Mutations in a minibinder designed against EutR

The target was a 92-residue sequence from EutR, a helix-turn-helix transcriptional activator of Gammaproteobacteria. The site was largely helical and hydrophobic, running from Leu4 and Leu8 past Leu15, Phe19 and Ile22 to Trp30, Leu31 and Ile34, with Arg35 at one edge. All structures and binding outcomes described here were computed, not measured.

Target sequence: MLDLCNQLHVSRRTLQNAFHAILGIGPNAWLKRIRLNAVRRELISPWSQSSTVKEAAMQWGFWHLGQFATDYQQLFAEKPSLTLHQRMRQWM

Starting binder sequence: SLQKKFTKKIREFMSKEFTKKQLKKAAKDLKKVDPSFAKIFKDFSKNNSEPELQLYFMLGLIALFLEAKKTGDEKKIKKLIKIIEKLPKNQ

Predicted structure:
Amino acid sequence: MLDLCNQLHVSRRTLQNAFHAILGIGPNAWLKRIRLNAVRRELISPWSQSSTVKEAAMQWGFWHLGQFATDYQQLFAEKPSLTLHQRMRQWM
Amino acid sequence: SLQKKFTKKIREFMSKEFTKKQLKKAAKDLKKVDPSFAKIFKDFSKNNSEPELQLYFMLGLIALFLEAKKTGDEKKIKKLIKIIEKLPKNQ
């Protein structure tokens, strides 16, 4: 962020405001959404190396699992444990 | 307008996920627009994940757009739009 601002004479605040004006969310919120999508893809995959919600979340940088579960449920309208359970069900 | 076209393309870009290889390829075209940003992006790409690279690339495009808008450089804005348009469509 700061390297871009220094090189291009654009303040950090101006850049973040422009990002939000275009996309409707901030840069950090966008990154969290992408990481949550990555966790969900891992939880759905029957060939995933992760066997638990905790493993999948930590792999993508979520260390506070309570907050992760809240953010996940807000985005996907289901708990991450349910997503993982649905993976197991596809063998039936 | 060019400004509306740019913002539309940014929204389309950020609705997709791109690989490190795809972003690095697009960054080569950025050398012709702004060598300083292309260098910074190359250095950033060494130690960061694909989502972080995509975010950083996007922030760089927006910063270059704001600078070009401030100086009235419509030719530069057109170049930025073309860089986004060369990225692969969602499959």
């Amino acid at each position: 962020m700061l390297d871009l601002c220094n090189q291009l004479h654009v303040s950090r605040r101006t850049l973040q405001n422009a990002f939000h004006a275009i996309l409707g969310i901030g840069p950090n919120a966008w990154l969290k959404r992408i990481r949550l999508n990555a966790v969900r893809r891992e939880l759905i995959s029957p060939w995933s190396q992760s066997s638990t919600v905790k493993e999948a979340a930590m792999q993508w940088g979520f260390w506070h699992l309570g907050q992760f579960a809240t953010d996940y449920q807000q985005l996907f309208a289901e708990k991450p444990s349910l997503t993982l359970h649905q993976r197991m069900r596809q063998w039936m | 307008s060019l400004q509306k076209k740019f913002t539309k393309k940014i929204r389309e870009f950020m609705s997709k996920e791109f690989t490190k290889k795809q972003l690095k390829k697009a960054a080569k075209d950025l050398k012709k627009v702004d060598p300083s940003f292309a260098k910074i992006f190359k250095d950033f790409s060494k130690n960061n994940s694909e989502p972080e690279l995509q975010l950083y690339f996007m922030l760089g495009l927006i910063a270059l757009f704001l600078e070009a808008k401030k100086t009235g450089d419509e030719k530069k804005i057109k170049k930025l739009i073309k860089i986004i348009e060369k990225l692969p469509k969602n499959q």

The 91-residue binder laid its fourth helix along the site, flanked by its first and third. Each mutant was built on the running best and compared with it. Below, mutated residues are the binder's, and the partners they touched are the target's.

The first mutant carried M14Q. Met14, in helix 1, had packed against Phe19, Leu23 and Trp30, with a backbone hydrogen bond to Trp30. The mutant was a better predicted binder and became the running best. Gln14 kept Leu23 and hydrogen-bonded to Trp30, while binder Ile10, Met58 and Leu59 gained hydrophobic contacts. The polar side chain may have let its neighbors settle more closely.

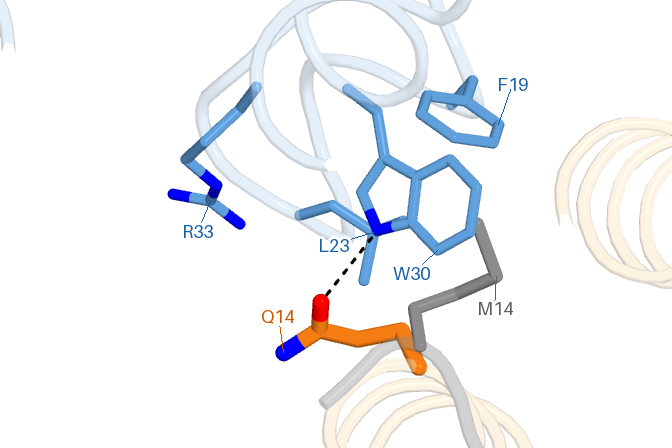
M14Q with target Phe19, Leu23, Trp30 and Arg33; close-ups show the old side chain in gray, the new in orange and target residues in blue. Throughout, dashed lines are the polar contacts of just the one model drawn; the discussion ignores those that don't recur across predictions.

E17L and S49D changed two loop residues, neither of which had a stable partner in the running best. Predicted affinity was higher, and both were carried forward. Leu17 packed against Ile34 and Trp60, and Asp49 formed a salt bridge with Arg35, although binder Gln14 lost its hydrogen bond. Covering a hydrophobic patch and pairing a charge could each have helped; their effects were not separated.

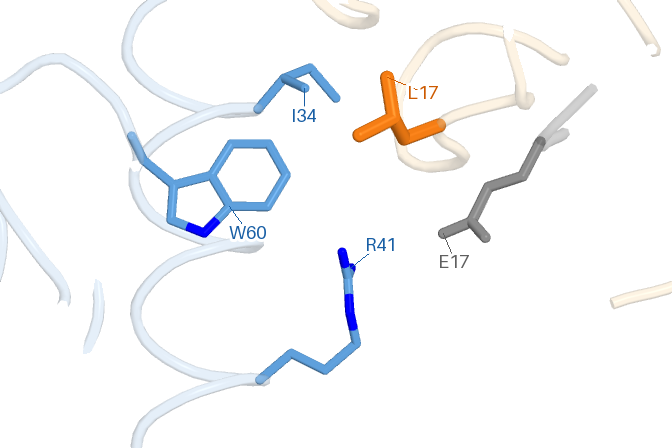
E17L with target Ile34, Arg41 and Trp60.

K16M replaced a loop lysine that made no lasting contact. Predicted affinity was essentially unchanged, and the mutation was not kept. Met16 only grazed Ile34, probably burying too little surface to matter.

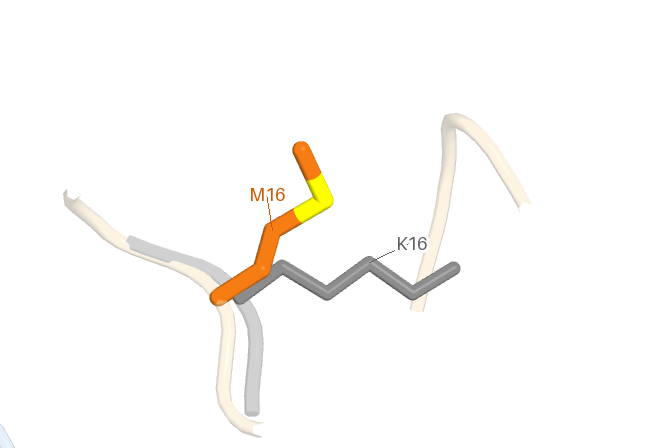
K16M, with no target residue near enough to be drawn.

L55A shortened a helix 4 leucine that sat against Phe19, Pro27, Trp30 and Leu31. The mutation was predicted to destabilize the complex and was dropped. Ala55 reached only Trp30, suggesting that a methyl group left this hydrophobic hollow underfilled.

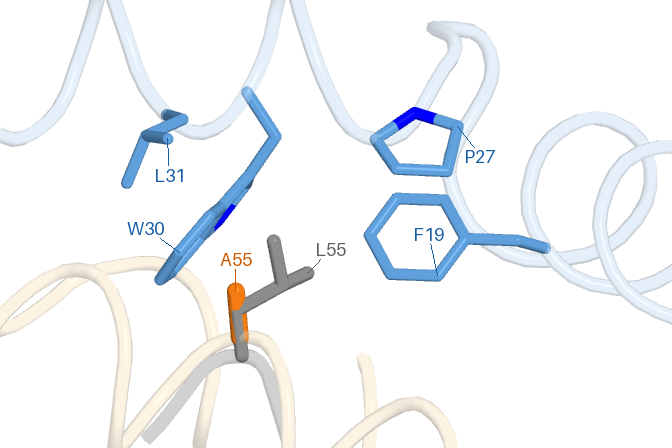
L55A with target Phe19, Pro27, Trp30 and Leu31.

L55W put a larger side chain among the same four partners. The mutant was a comparable predicted binder, so leucine stayed. Trp55 retained Pro27, Trp30 and Leu31 and hydrogen-bonded to the Pro27 backbone, but lost Phe19. The gain and loss may have canceled.

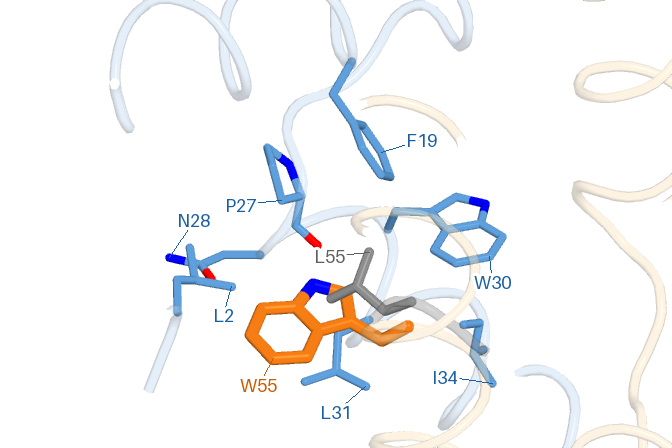
L55W with target residues including Phe19, Pro27, Trp30 and Leu31.

E52I was combined with L66Y, both in helix 4. Glu52 had packed against Leu31 and formed a salt bridge with Arg35, and Leu66 had touched Ala18. The pair was expected to reduce affinity and was discarded. Ile52 kept Leu31 but could not pair with the arginine, and Tyr66 found no stable partner. Either loss could have been responsible.

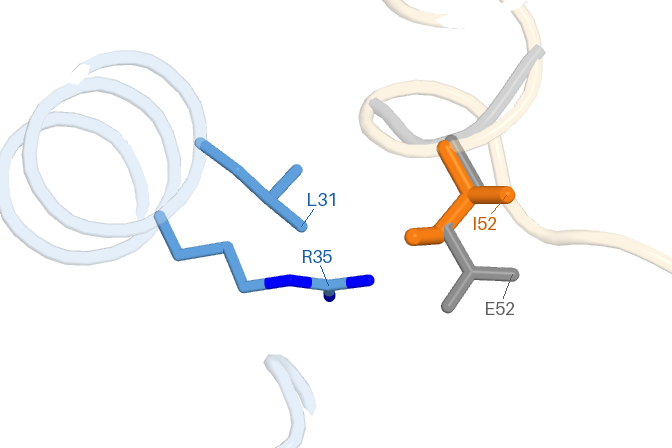
E52I with target Leu31 and Arg35.

P51Q altered a proline early in helix 4 that rested on Ile34, Arg35 and Trp60. Predicted affinity was lower, and proline was retained. Gln51 touched only Trp60, and binder Glu52 slipped off Leu31. A flexible polar chain probably fitted this patch less well than the compact ring.

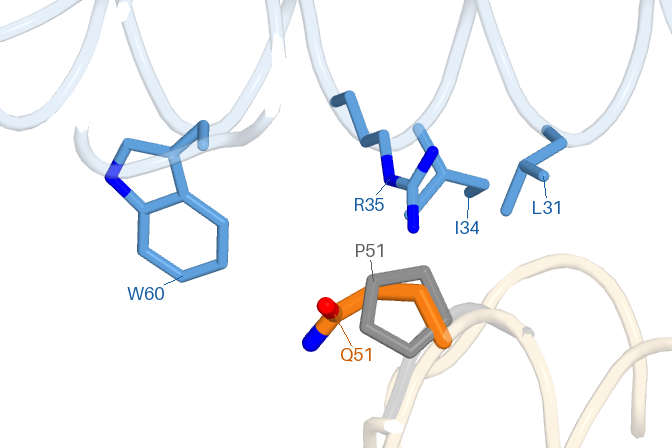
P51Q with target Leu31, Ile34, Arg35 and Trp60.

The next mutant paired F37M with L64F. Phe37, in helix 3, had covered Leu4 and Leu8, whereas Leu64, in helix 4, had merely brushed Leu8. This was a poorer predicted binder and was set aside. Neither new residue held a contact, and the distant salt bridge between binder Glu52 and target Arg35 disappeared, suggesting a wider shift that could not be assigned to either mutation.

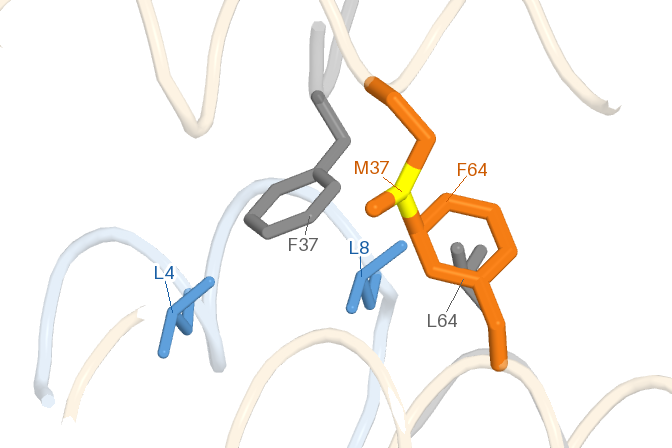
F37M and L64F with target Leu4 and Leu8.

P35K and Q54K introduced lysines at a helix 3 position with no stable partner and a helix 4 position that leaned on Trp30. Predicted affinity stayed about level, and neither was adopted. Lys35 remained uninvolved, while Lys54 still packed against Trp30, presumably through its aliphatic stem. Binder Leu17 exchanged Ile34 and Trp60 for Arg41 without an evident net cost.

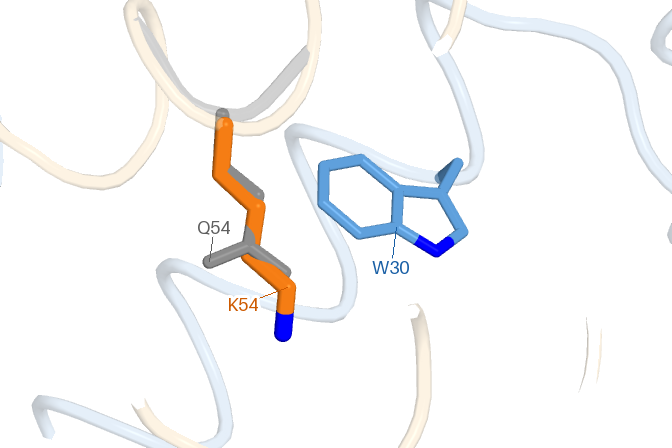
Q54K with target Trp30.

P51V and Q54F together replaced the proline on Ile34, Arg35 and Trp60 and the glutamine on Trp30. They were predicted to destabilize the complex and were not kept. Val51 touched Leu31 and Ile34 but left Arg35 and Trp60, and Phe54 gained no new partner. Losing proline was a plausible cause, given P51Q, but was not isolated here.

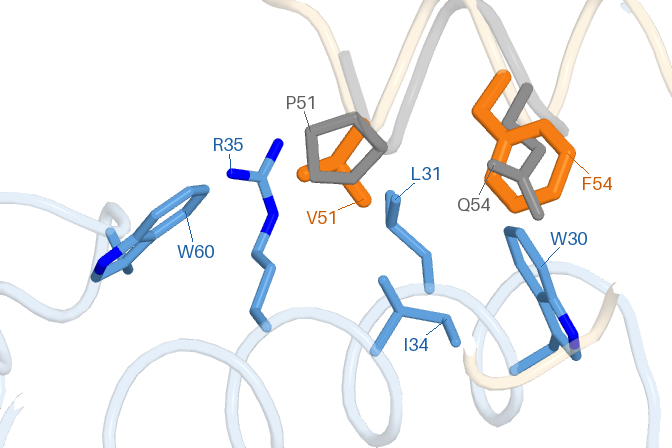
P51V and Q54F with target Trp30, Leu31, Ile34, Arg35 and Trp60.

P51W alone changed that proline, with its contacts to Ile34, Arg35 and Trp60. Predicted affinity was far lower, and the running best stood. Trp51 reached Leu31, Arg35 and Trp60, but binder Asp49 lost its salt bridge, Leu17 lost Trp60 and Glu52 lost Leu31. The bulky ring probably displaced its neighbors.

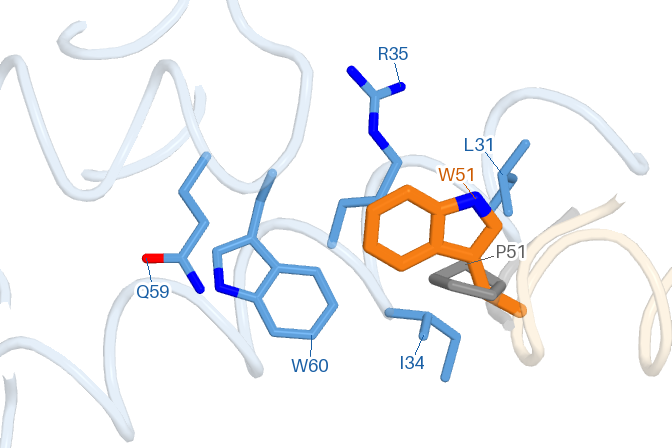
P51W with target Leu31, Ile34, Arg35, Gln59 and Trp60.

D49N was tested with I62F. Asp49 had paired with Arg35, and Ile62, in helix 4, had packed against Leu15, Phe19 and Ile22. The mutant was a much poorer predicted binder and was abandoned. Neutral Asn49 lost the salt bridge and only skimmed Trp60, while Phe62 traded Leu15 for Leu23. Lost charge, central crowding or both could have accounted for the drop.

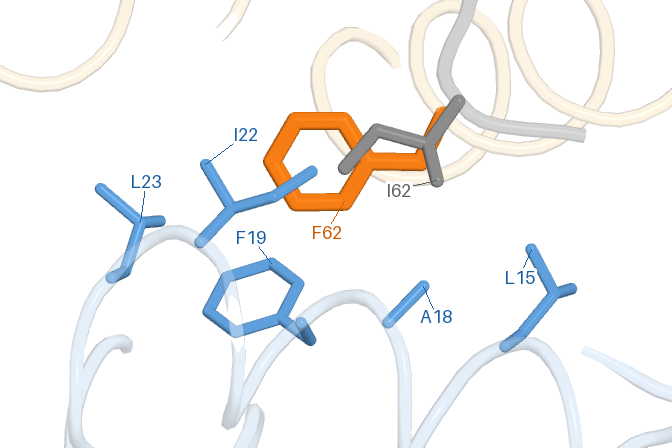
I62F with target Leu15, Ala18, Phe19, Ile22 and Leu23.

A63S added a hydroxyl to a helix 4 alanine that touched Leu8. No appreciable effect on affinity was predicted, and alanine stayed. Ser63 kept the contact, apparently small enough to fit but with no hydrogen bond to the target to offer.

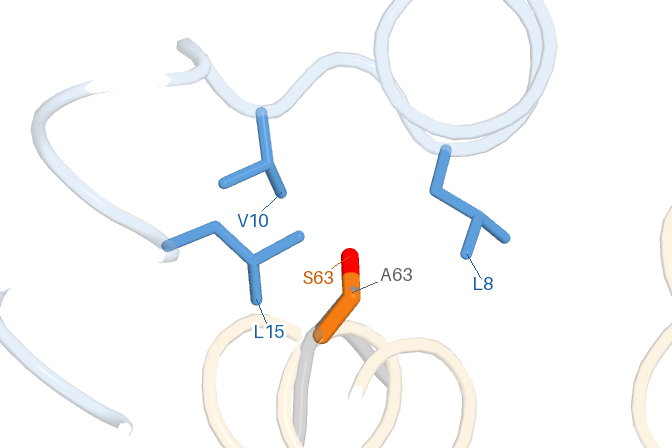
A63S with target Leu8, Val10 and Leu15.

L59V and L66I changed two helix 4 leucines, the first against Met1, Leu4, Leu15 and Phe19 and the second against Ala18. They were expected to reduce affinity and were left behind. Both new residues kept those partners, but binder Phe37 lost Leu8 and Ile62 lost Leu15. Beta-branched side chains, which suit helices less well than leucine, may have loosened the surrounding packing.

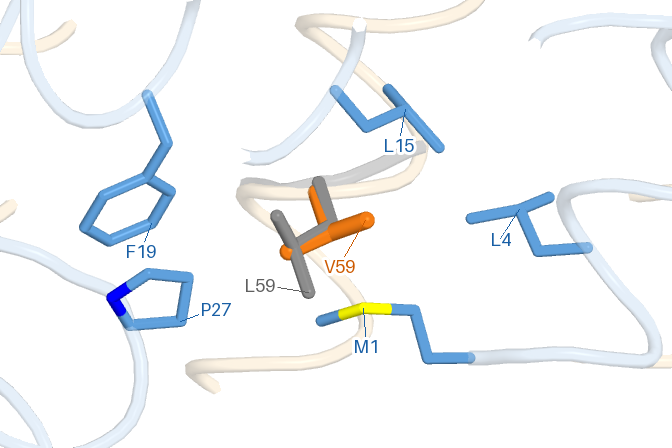
L59V with target Met1, Leu4, Leu15, Phe19 and Pro27.

Q14M, which restored the original methionine, was combined with G60F. Gln14 had touched Leu23, and Gly60, in helix 4, had lain just within reach of Leu4 and Leu8. Predicted affinity was lower, so neither was retained. Met14 recovered its original contacts and Phe60 packed against Leu4, but binder Ile10 lost Leu23 and Met58 lost Trp30. This partly reversed the repacking seen with M14Q, although Phe60 may also have contributed.

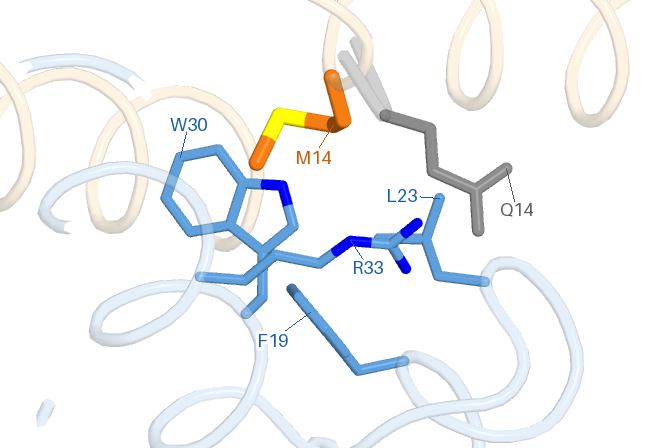
Q14M with target Phe19, Leu23, Trp30 and Arg33.

L17V and L55Y replaced the leucine on Ile34 and Trp60 and the leucine among Phe19, Pro27, Trp30 and Leu31. A poorer predicted binder resulted, leaving the running best unchanged. Val17 moved to Asn37, Ala38 and Arg41, and Tyr55 hydrogen-bonded to Asn28 but lost Phe19. Similar shifts had been tolerated in other mutants, so the contacts did not clearly explain the decline.

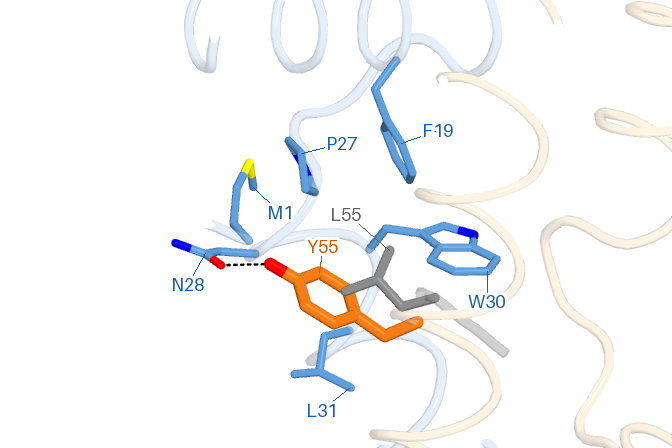
L55Y with target residues including Phe19, Pro27, Asn28, Trp30 and Leu31.

The best design overall carried M14Q, E17L and S49D. It was a far better predicted binder than the starting design, and its interface was modeled with confidence.

Final binder sequence: SLQKKFTKKIREFQSKLFTKKQLKKAAKDLKKVDPSFAKIFKDFSKNNDEPELQLYFMLGLIALFLEAKKTGDEKKIKKLIKIIEKLPKNQ

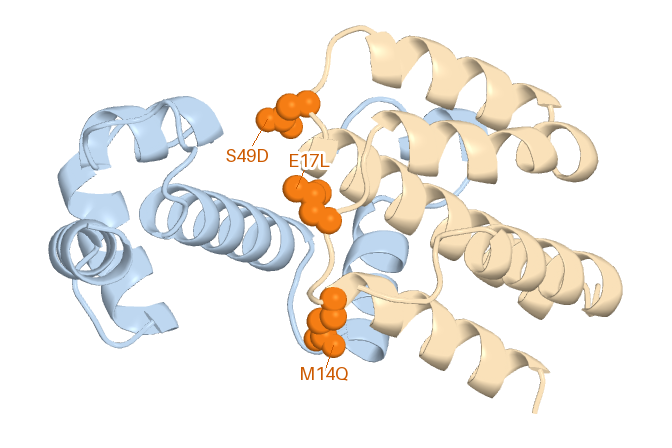
The final complex, with the target in pale blue, the binder in pale orange and side chains that differ from the start as orange spheres.

The predictions favored a hydrophobic face on binder helix 4, with Leu55, Leu59 and Ile62 surrounding target Phe19, extended by binder Leu66 and Phe37. Position 55 needed more bulk than alanine, though tryptophan added nothing, and position 51 did best as proline. Around this core they favored glutamine at binder position 14, leucine at 17 over target Ile34 and Trp60, and acidic residues at 49 and 52 facing target Arg35, although the evidence for 17, 49 and 52 came from double mutants. Binder positions 16, 35, 54 and 63 tolerated some change without benefit. The predictions argued against replacing Pro51, especially with a bulky residue, and against shrinking Leu55. Less certainly, they disfavored removing either acid or placing aromatic rings at binder positions 60, 62, 64 and 66.